# A nanobody interface with rice phosphopantothenate–cysteine ligase 2

The target is phosphopantothenate–cysteine ligase 2 from Oryza sativa subsp. japonica: MAADPTTGGGEAESFFRAAPPLRDQDRVAGDLADFVARHSGSGGGGRLAGVVCVTSGGTTVPLEQRCVRYIDNFSSGQRGAASTEYFLKAGYAVIFIYRRGSKQPYCRFLPEDSFLDLFELGEESDIQVPESHAAVVKTAIRNYRKAIDEGLLLKLPFTTIFEYLQLLQMVGTAMNCLGRQGMFYLAAAVSDFYVPWESMAKHKIESASGPLNMQLNQVPKMLFILRKQWAPSAFCVSFKLETDPDILLQKAEAALRKYGMNVVVANELANYKDVVVMVTSNGRTTVRRPSKEDDVEEQLIDLLVEMHSEHIMQLNQDVHKLT

The starting binder is a 119-residue nanobody (VHH): EVQLVESGGGVVQPGGSLRLSCAASGFTFDTYALYWYRQAAGIERELIASIYRGGSTNYVDSVKGRFTISRDNSENTMYLQMNSLRAEDTGLYYCATPYWLSGKYEDYWGQGTLVTVSS

A model of the two together, with the target as the first chain:
């Protein structure tokens, strides 16, 4: 059977067929089906602003099937976690695909290496939160519990590129029924290359063999597959990160056209917390946080929500004009 | 092969009760939400009750308080207890589940069981 040279679909199907099974796949599939049904026209109320899939953190590329060593595409997950909080505030339901150990919504203030500093023992060995942290912790708990208890936040963890892409396929396919009400906010740092799973099964890497030589395959063009096959009507936002500002915006505009994105958010590595540029077919919009105490994501999400609302209404306006 | 088989339908007088069953096979029953739909003659199927994998439930207003959905994961069976039946409850009752197969979610349906409420 010859591969189709004009699409990434054959490469994607081969990737998934050969990938290791997703841990807890049936449980993940059930949770996802419940979530989407709850927020779609077939199973729920229509009060939501939309449903967004946020991807966050960075993927790993295992070098062995019993993964002791891997290549890490590091991201703290700050962008995805903060953005999820603002999407929830805007009335979205959020599917949060995240790297295990990355920053989490409502938990961005947590000390990385000193988690126990948030707690102390009180009288009778009661666990307490020191007064210096009490207000922040109470607010985080209220917001998190509301999101979970109202069924507005679904968290799906990954570590490897295989898990990430398997989850993205499941979510993209499940969200297709939402049409224009679906959004993808693809902030994860996704590996461009991987070691094929079956190639890893043949040999354990031995240090005594001299220099390590590895062949890495390109990860299939999943943004293209998402836009073309899994959720063609969804509003899609991707990210472009560069160290060279002179070419950043040109590359962002190229990515917009190549993958059919609705928005490409352009970032410089040096200042990505302070400023981003939203690139659309209508031009460029610079978003800058007012101070270091603010999140750039607040205004970014406000603008994306407005653009997504117009995306949804565009179909209704087109139907009205034709009548 | 995913299969859903409804049973327990029949003829009952207004104010009466019926208990419907949905026997499931061919999938991991306890990981998926399950639904009851109702279809009166000439009308589109209407979702009337849902039970999610965590056990929470949801009902449309017209059946709330009268119908109770439940599941027995050990027997792979979902139930609908219908009390205080009215003539407008007459219809074909279907169980359904969305299921992940071959890279997509598919809605799977039973063949339905007929409930007739008549005096």

The site on the target is mostly helical. One stretch, from Gln25 to Ser40, mixes charged residues (Asp26, Arg27, Asp31, Asp34, Arg38) with small or nonpolar ones (Ala29, Gly30, Leu32, Ala33, Ala37). Another supplies Gln169, Met170, Thr173 and Ala174.

All structures and binding outcomes here are computational estimates, and none has been measured. Numbering runs sequentially along each chain and follows no antibody scheme. Each variant is built on the running best, initially the starting binder, which has no reliable pose on the target.

## CDR1 and the neighbouring loops

D30S/T31I/S56D changes two CDR1 residues and one in CDR2, none with contacts that can be assigned. This variant should bind as poorly as the start, and it is set aside. It has no dependable pose either, so it says little about these side chains.

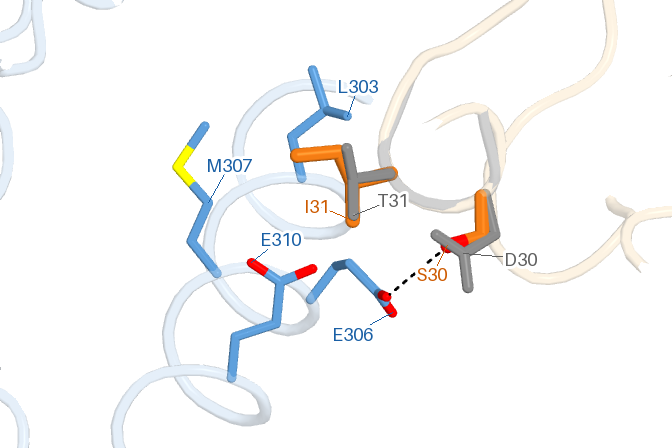
T31I and D30S near target Leu303, Glu306, Met307 and Glu310, with the old binder laid onto the new pose, old side chains in gray, new ones in orange and target residues in blue. Throughout, dashed lines are the polar contacts of just the one model drawn; some don't hold up in repeat predictions, and the text doesn't count them.

D30S/A33G pairs the same serine with removal of the methyl group of binder Ala33, which also has no defined partner. Here the prediction is far better binding, and the variant becomes the running best. The backbone of binder Gly33 hydrogen-bonds to target Asp34, while binder Ser30 makes no lasting contact. Glycine may help the loop present its backbone to the carboxylate, though it is not tested alone.

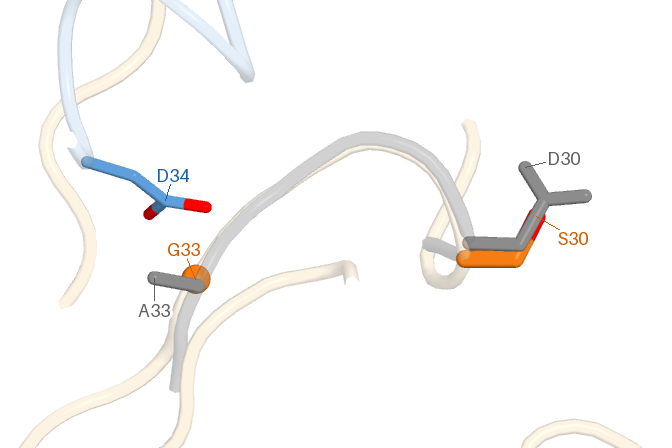
A33G and D30S, shown with target Asp34.

G33A/E106T restores alanine where the binder backbone meets target Asp34 and replaces a CDR3 glutamate that has no regular partner. Bearing these changes, the binder is predicted to bind far less strongly, and both are dropped. It can no longer be placed reliably. Position 33 is the likelier cause, as it is the only one of the two that held a contact.

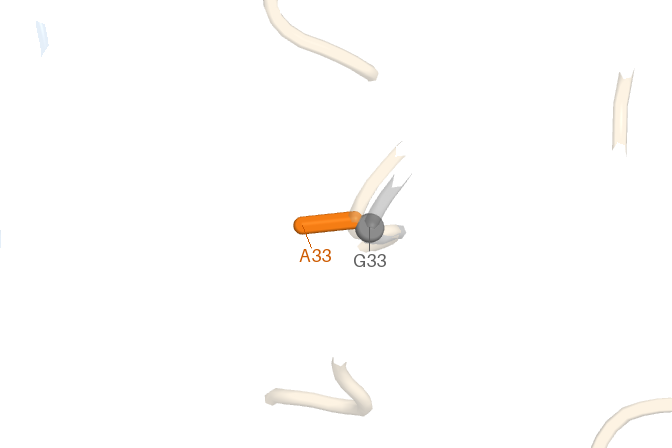
G33A with the old binder laid onto the new pose and no target residue close enough to draw.

G33A/G54S combines that reversal with a change at CDR2 Gly54, which does not engage the target. This variant should bind far less tightly than the running best and is not kept. The pose again becomes uncertain. Two losses sharing G33A suggest that alanine suits this background poorly, without showing that size is the reason.

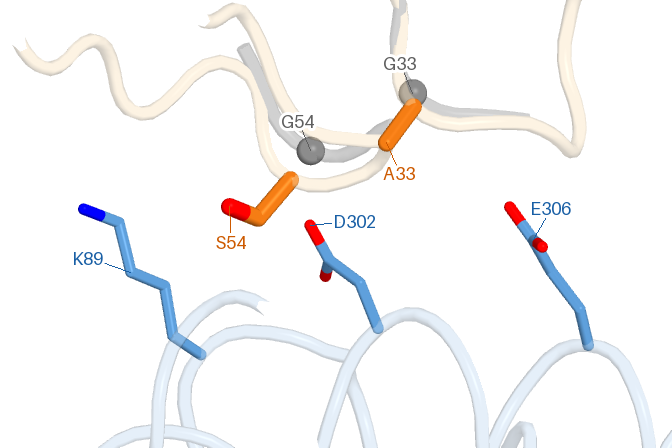
G33A and G54S near target Lys89, Asp302 and Glu306, with the old binder laid onto the new pose.

## The charged helix and the nonpolar patch

G54E/N58K/Y105W alters two CDR2 residues without stable contacts, along with CDR3 Tyr105. That tyrosine lies against target Ala29, Leu32, Ala33, Met170 and Ala174 and hydrogen-bonds to the Ala29 backbone. The upshot is far better predicted binding, and all three changes enter the running best.

Binder Trp105 covers the same patch plus target Thr173, hydrogen-bonding to that threonine and to the Met170 backbone. Binder Glu54 forms a salt bridge with target Arg38, despite sitting near the like-charged Asp34, and binder Lys58 bonds to the Arg38 backbone. Binder Tyr35 loses its hydrogen bond to target Asp34. The broader ring and the new charge pair plausibly both help, but their shares cannot be separated here.

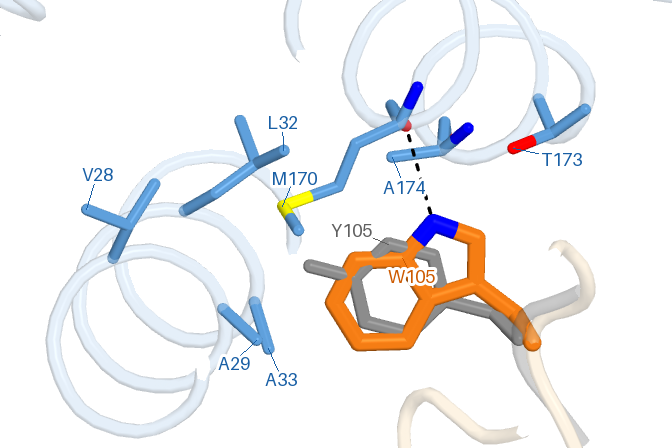
Y105W among target Val28, Ala29, Leu32, Ala33, Met170, Thr173 and Ala174.

T31R puts a long, positive side chain in place of binder Thr31, which only grazes target Asp26 and Gly30. With this change the binder is expected to bind less strongly, so the running best stands. Binder Arg31 rests against target Asp26 and Arg27 without forming a salt bridge. The binder's Tyr35 regains its hydrogen bond, but its Arg53 and Lys58 now lie near target Arg27 and Arg47, respectively. Repulsion between these positive groups may outweigh the added contact.

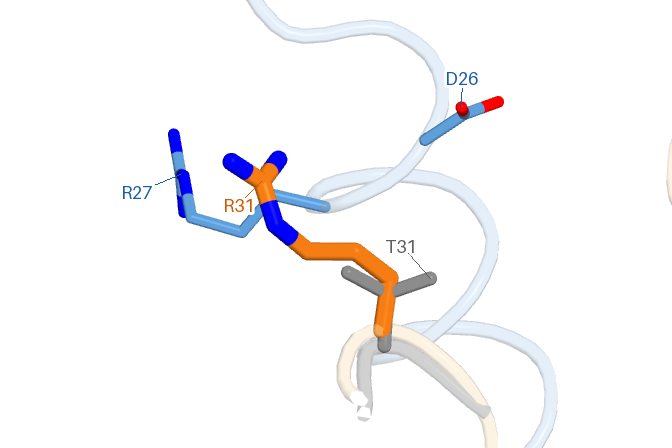
T31R beside target Asp26 and Arg27.

E54Q neutralizes binder Glu54, which pairs with target Arg38 and lies close to Asp34. The variant should bind less tightly than the running best, so glutamate stays. Binder Gln54 merely brushes target Asp31, and the salt bridge is gone. Elsewhere, binder Thr31 settles against target Asp26, and binder Tyr35 bonds to target Asp34. Because glutamine is nearly the same shape as glutamate, the charge pair appears to be worth more than relief from the nearby repulsion.

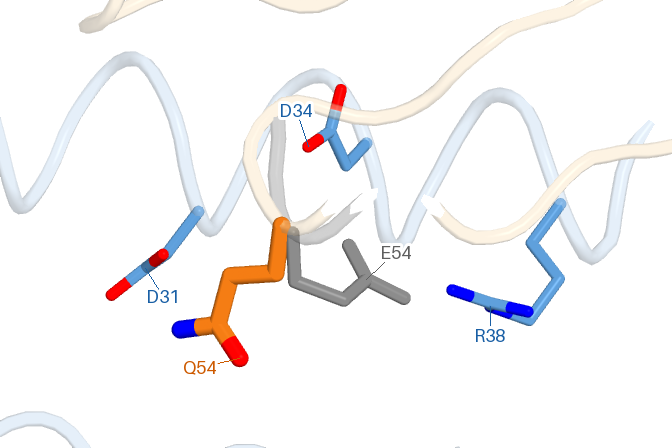
E54Q with target Asp31, Asp34 and Arg38.

T31R/G33V replaces binder Thr31, in light contact with target Asp26 and Gly30, and binder Gly33, whose backbone bonds to target Asp34. This pair comes out with better predicted binding and becomes the running best.

Binder Val33 sits against target Asp34 and Ala37. Binder Arg31 now forms a salt bridge with target Asp31 while lying along Gly30 and the like-charged Arg27. The binder's Thr28 and Tyr32 gain hydrogen bonds to target Asp26, although its Tyr35, Arg53 and Trp100 each give up some packing. Since T31R alone is unfavorable, valine makes the difference in this pairing, perhaps by seating CDR1 so that arginine reaches an acidic partner. Position 33 can evidently hold more than a methyl group, at least in this background.

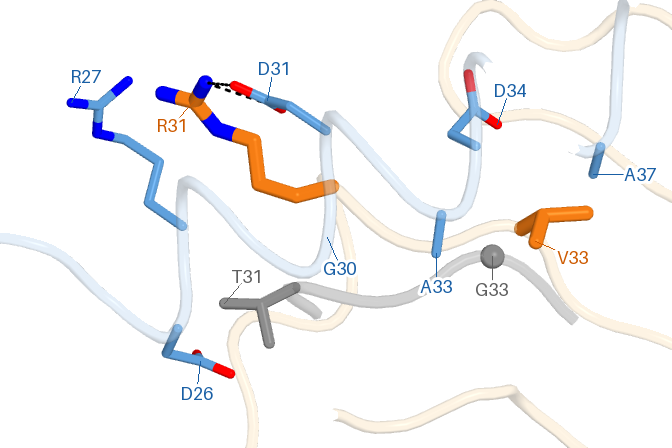
T31R and G33V against target Asp26, Arg27, Gly30, Asp31, Ala33, Asp34 and Ala37.

## Aromatic contacts and the surrounding loop positions

S30D/G55K/L101K adds a charge to each CDR, at positions with no persistent target contact. Carrying these changes, the binder is predicted to bind less strongly, though with some doubt, and they are not kept. None of the new side chains finds a partner, so the contacts do not explain the probable loss.

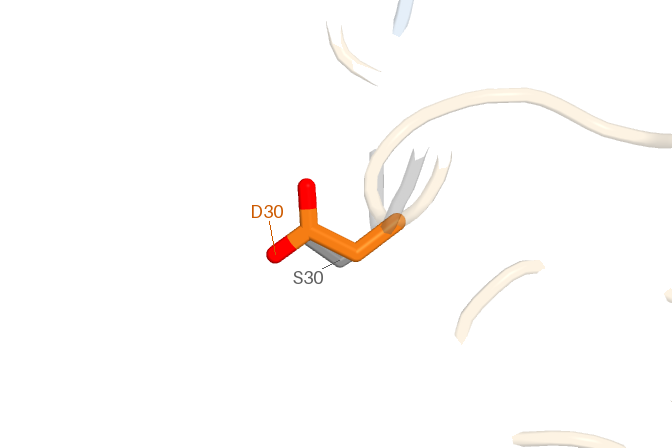
S30D, with no target residue near enough to draw.

S56Q/W100M/W105L changes binder Ser56, which hydrogen-bonds to target Arg38, and two CDR3 tryptophans. Trp100 touches target Gln25, Gln169 and Met170, while Trp105 covers the nonpolar patch. The computed result is far worse binding, and the variant is discarded.

The pose shifts. Binder Gln56 keeps the bond to target Arg38, and binder Met100 meets target Gln25, Ala29 and Met170. Binder Leu105 retains most of the patch and bonds through its backbone to target Thr173 and Ala174, but lacks the hydrogen bond to Met170. Target Asp26 trades its hydrogen bonds with binder Thr28 for a salt bridge with binder Arg31. The smaller side chains probably fill the surface less well than the indole rings, though no single change can be blamed.

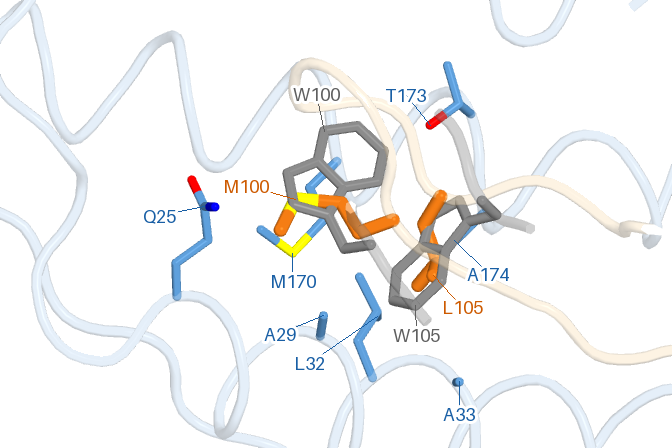
W105L and W100M with target Gln25, Ala29, Leu32, Ala33, Met170, Thr173 and Ala174.

G55K/A96V enlarges two binder residues that have no consistent contact with the target. This variant should bind about as well as the running best, which stays in place. Neither new side chain engages the target. The salt bridge from binder Glu54 to target Arg38 disappears, and the contacts do not show why that costs so little here compared with E54Q.

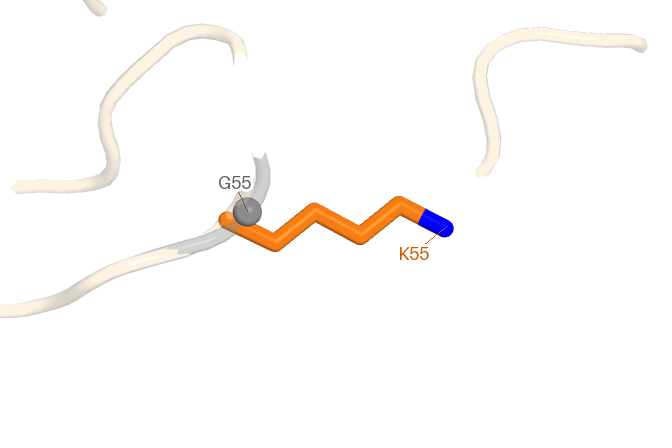
G55K, with no target residue within drawing range.

Y52F removes the hydroxyl from CDR2 Tyr52, which lies against target Asp34, Ala37 and Arg38. Predicted binding comes out about the same, and tyrosine is retained. Phenylalanine touches the same residues, suggesting that the ring does the work. Binder Arg31 and Tyr32 lose packing against target Arg27 and Asp26, respectively, at no evident cost.

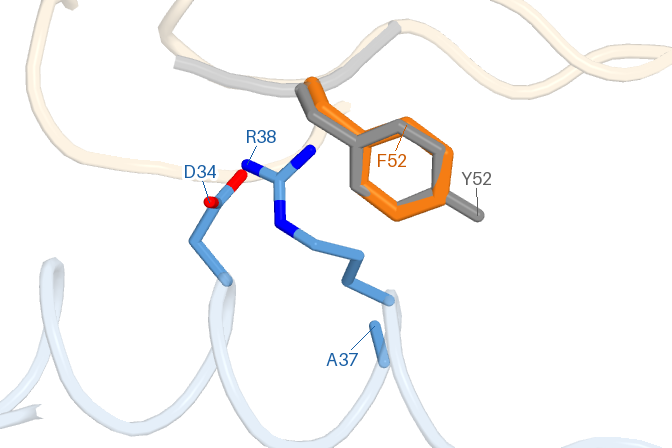
Y52F against target Asp34, Ala37 and Arg38.

Y52F/L101K/S102E makes the same change to that ring and adds charges at CDR3 Leu101 and Ser102, neither of which has a target partner. With these changes the binder is expected to bind with roughly unchanged strength, and none is adopted. Binder Phe52 preserves the ring contacts, and the new charges stay unengaged. Binder Lys58 gains hydrogen bonds to the backbones of target Ala37 and Ser40, while binder Arg31 loses its packing against target Arg27. These differences may be minor or may cancel.

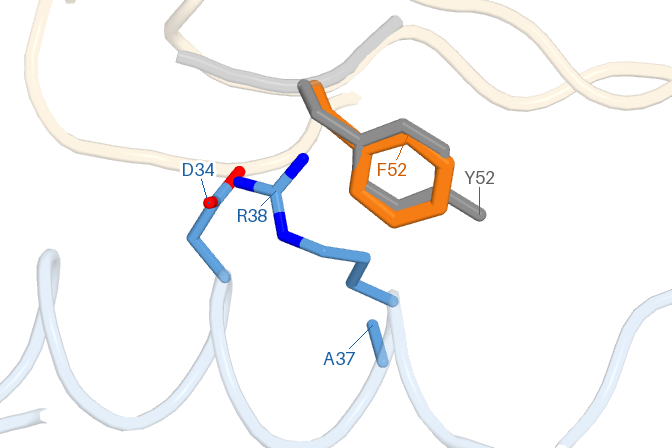
Y52F in the triple variant, with target Asp34, Ala37 and Arg38.

S102E/Y108V changes two CDR3 residues that make no sustained contact with the target. The variant should bind slightly more tightly than the running best, and it takes that place. Neither Glu102 nor Val108 of the binder picks up a contact, so the small gain has no visible explanation at the interface.

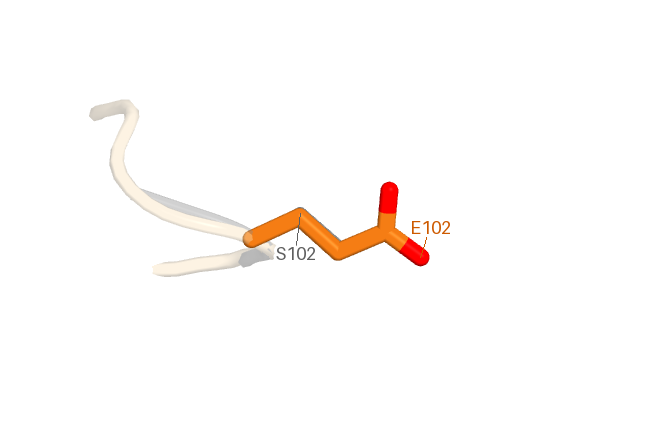
S102E, with no target residue close enough to show.

G55K/L101K/V108Y introduces two lysines and restores binder Tyr108, all at positions without a settled target partner. Bearing these changes, the binder is predicted to bind slightly less strongly, and they are left out. The new residues make no lasting contacts either, which leaves the cause open.

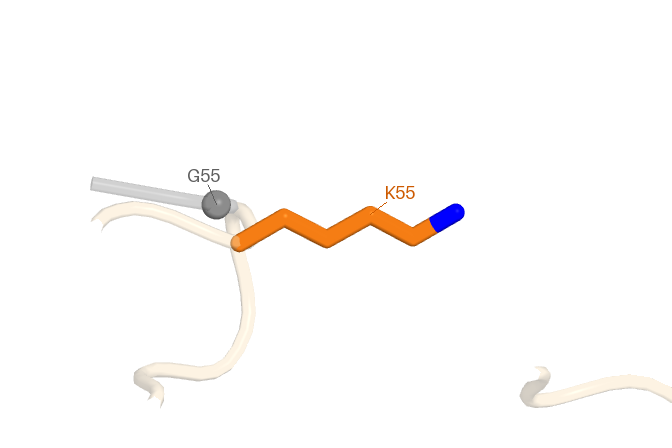
G55K in the triple variant, with no target residue near enough to show.

## The interface as a whole

The best design overall carries D30S/T31R/G54E/N58K/S102E/Y105W/Y108V together with A33V, reached by way of glycine. It has a confidently modelled interface and is predicted to bind far better than the start.

Its sequence is: EVQLVESGGGVVQPGGSLRLSCAASGFTFSRYVLYWYRQAAGIERELIASIYREGSTKYVDSVKGRFTISRDNSENTMYLQMNSLRAEDTGLYYCATPYWLEGKWEDVWGQGTLVTVSS

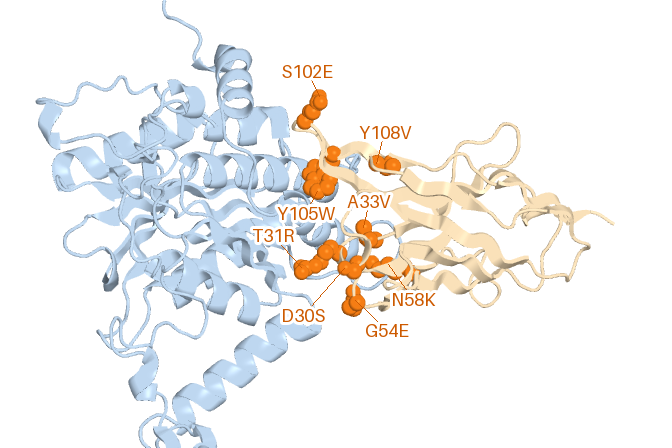
The whole final complex, with the target in pale blue, the binder in pale orange and side chains that differ from the start as orange spheres.

The predictions favor large aromatic side chains in CDR3. Binder Trp105 covers the patch formed by target Ala29, Leu32, Ala33, Met170, Thr173 and Ala174, with binder Trp100 and Pro98 packing alongside. At binder position 52, either tyrosine or phenylalanine supplies a suitable ring against target Asp34, Ala37 and Arg38.

Along the charged helix, the models favor complementary partners. Binder Arg31 and Arg53 pair with target Asp31, binder Glu54 pairs with target Arg38, and binder Thr28 and Tyr32 hydrogen-bond to target Asp26. Arginine at binder position 31 is favored only together with valine at 33, which packs against the helix.

The predictions argue against replacing both CDR3 tryptophans with smaller residues, swapping binder Glu54 for glutamine, or adding Arg31 while position 33 is glycine. Alanine at binder position 33 is also best avoided, since no design carrying it has a reliable pose. Lysines at binder positions 55 and 101 find no partner, and no variant containing them improves predicted binding.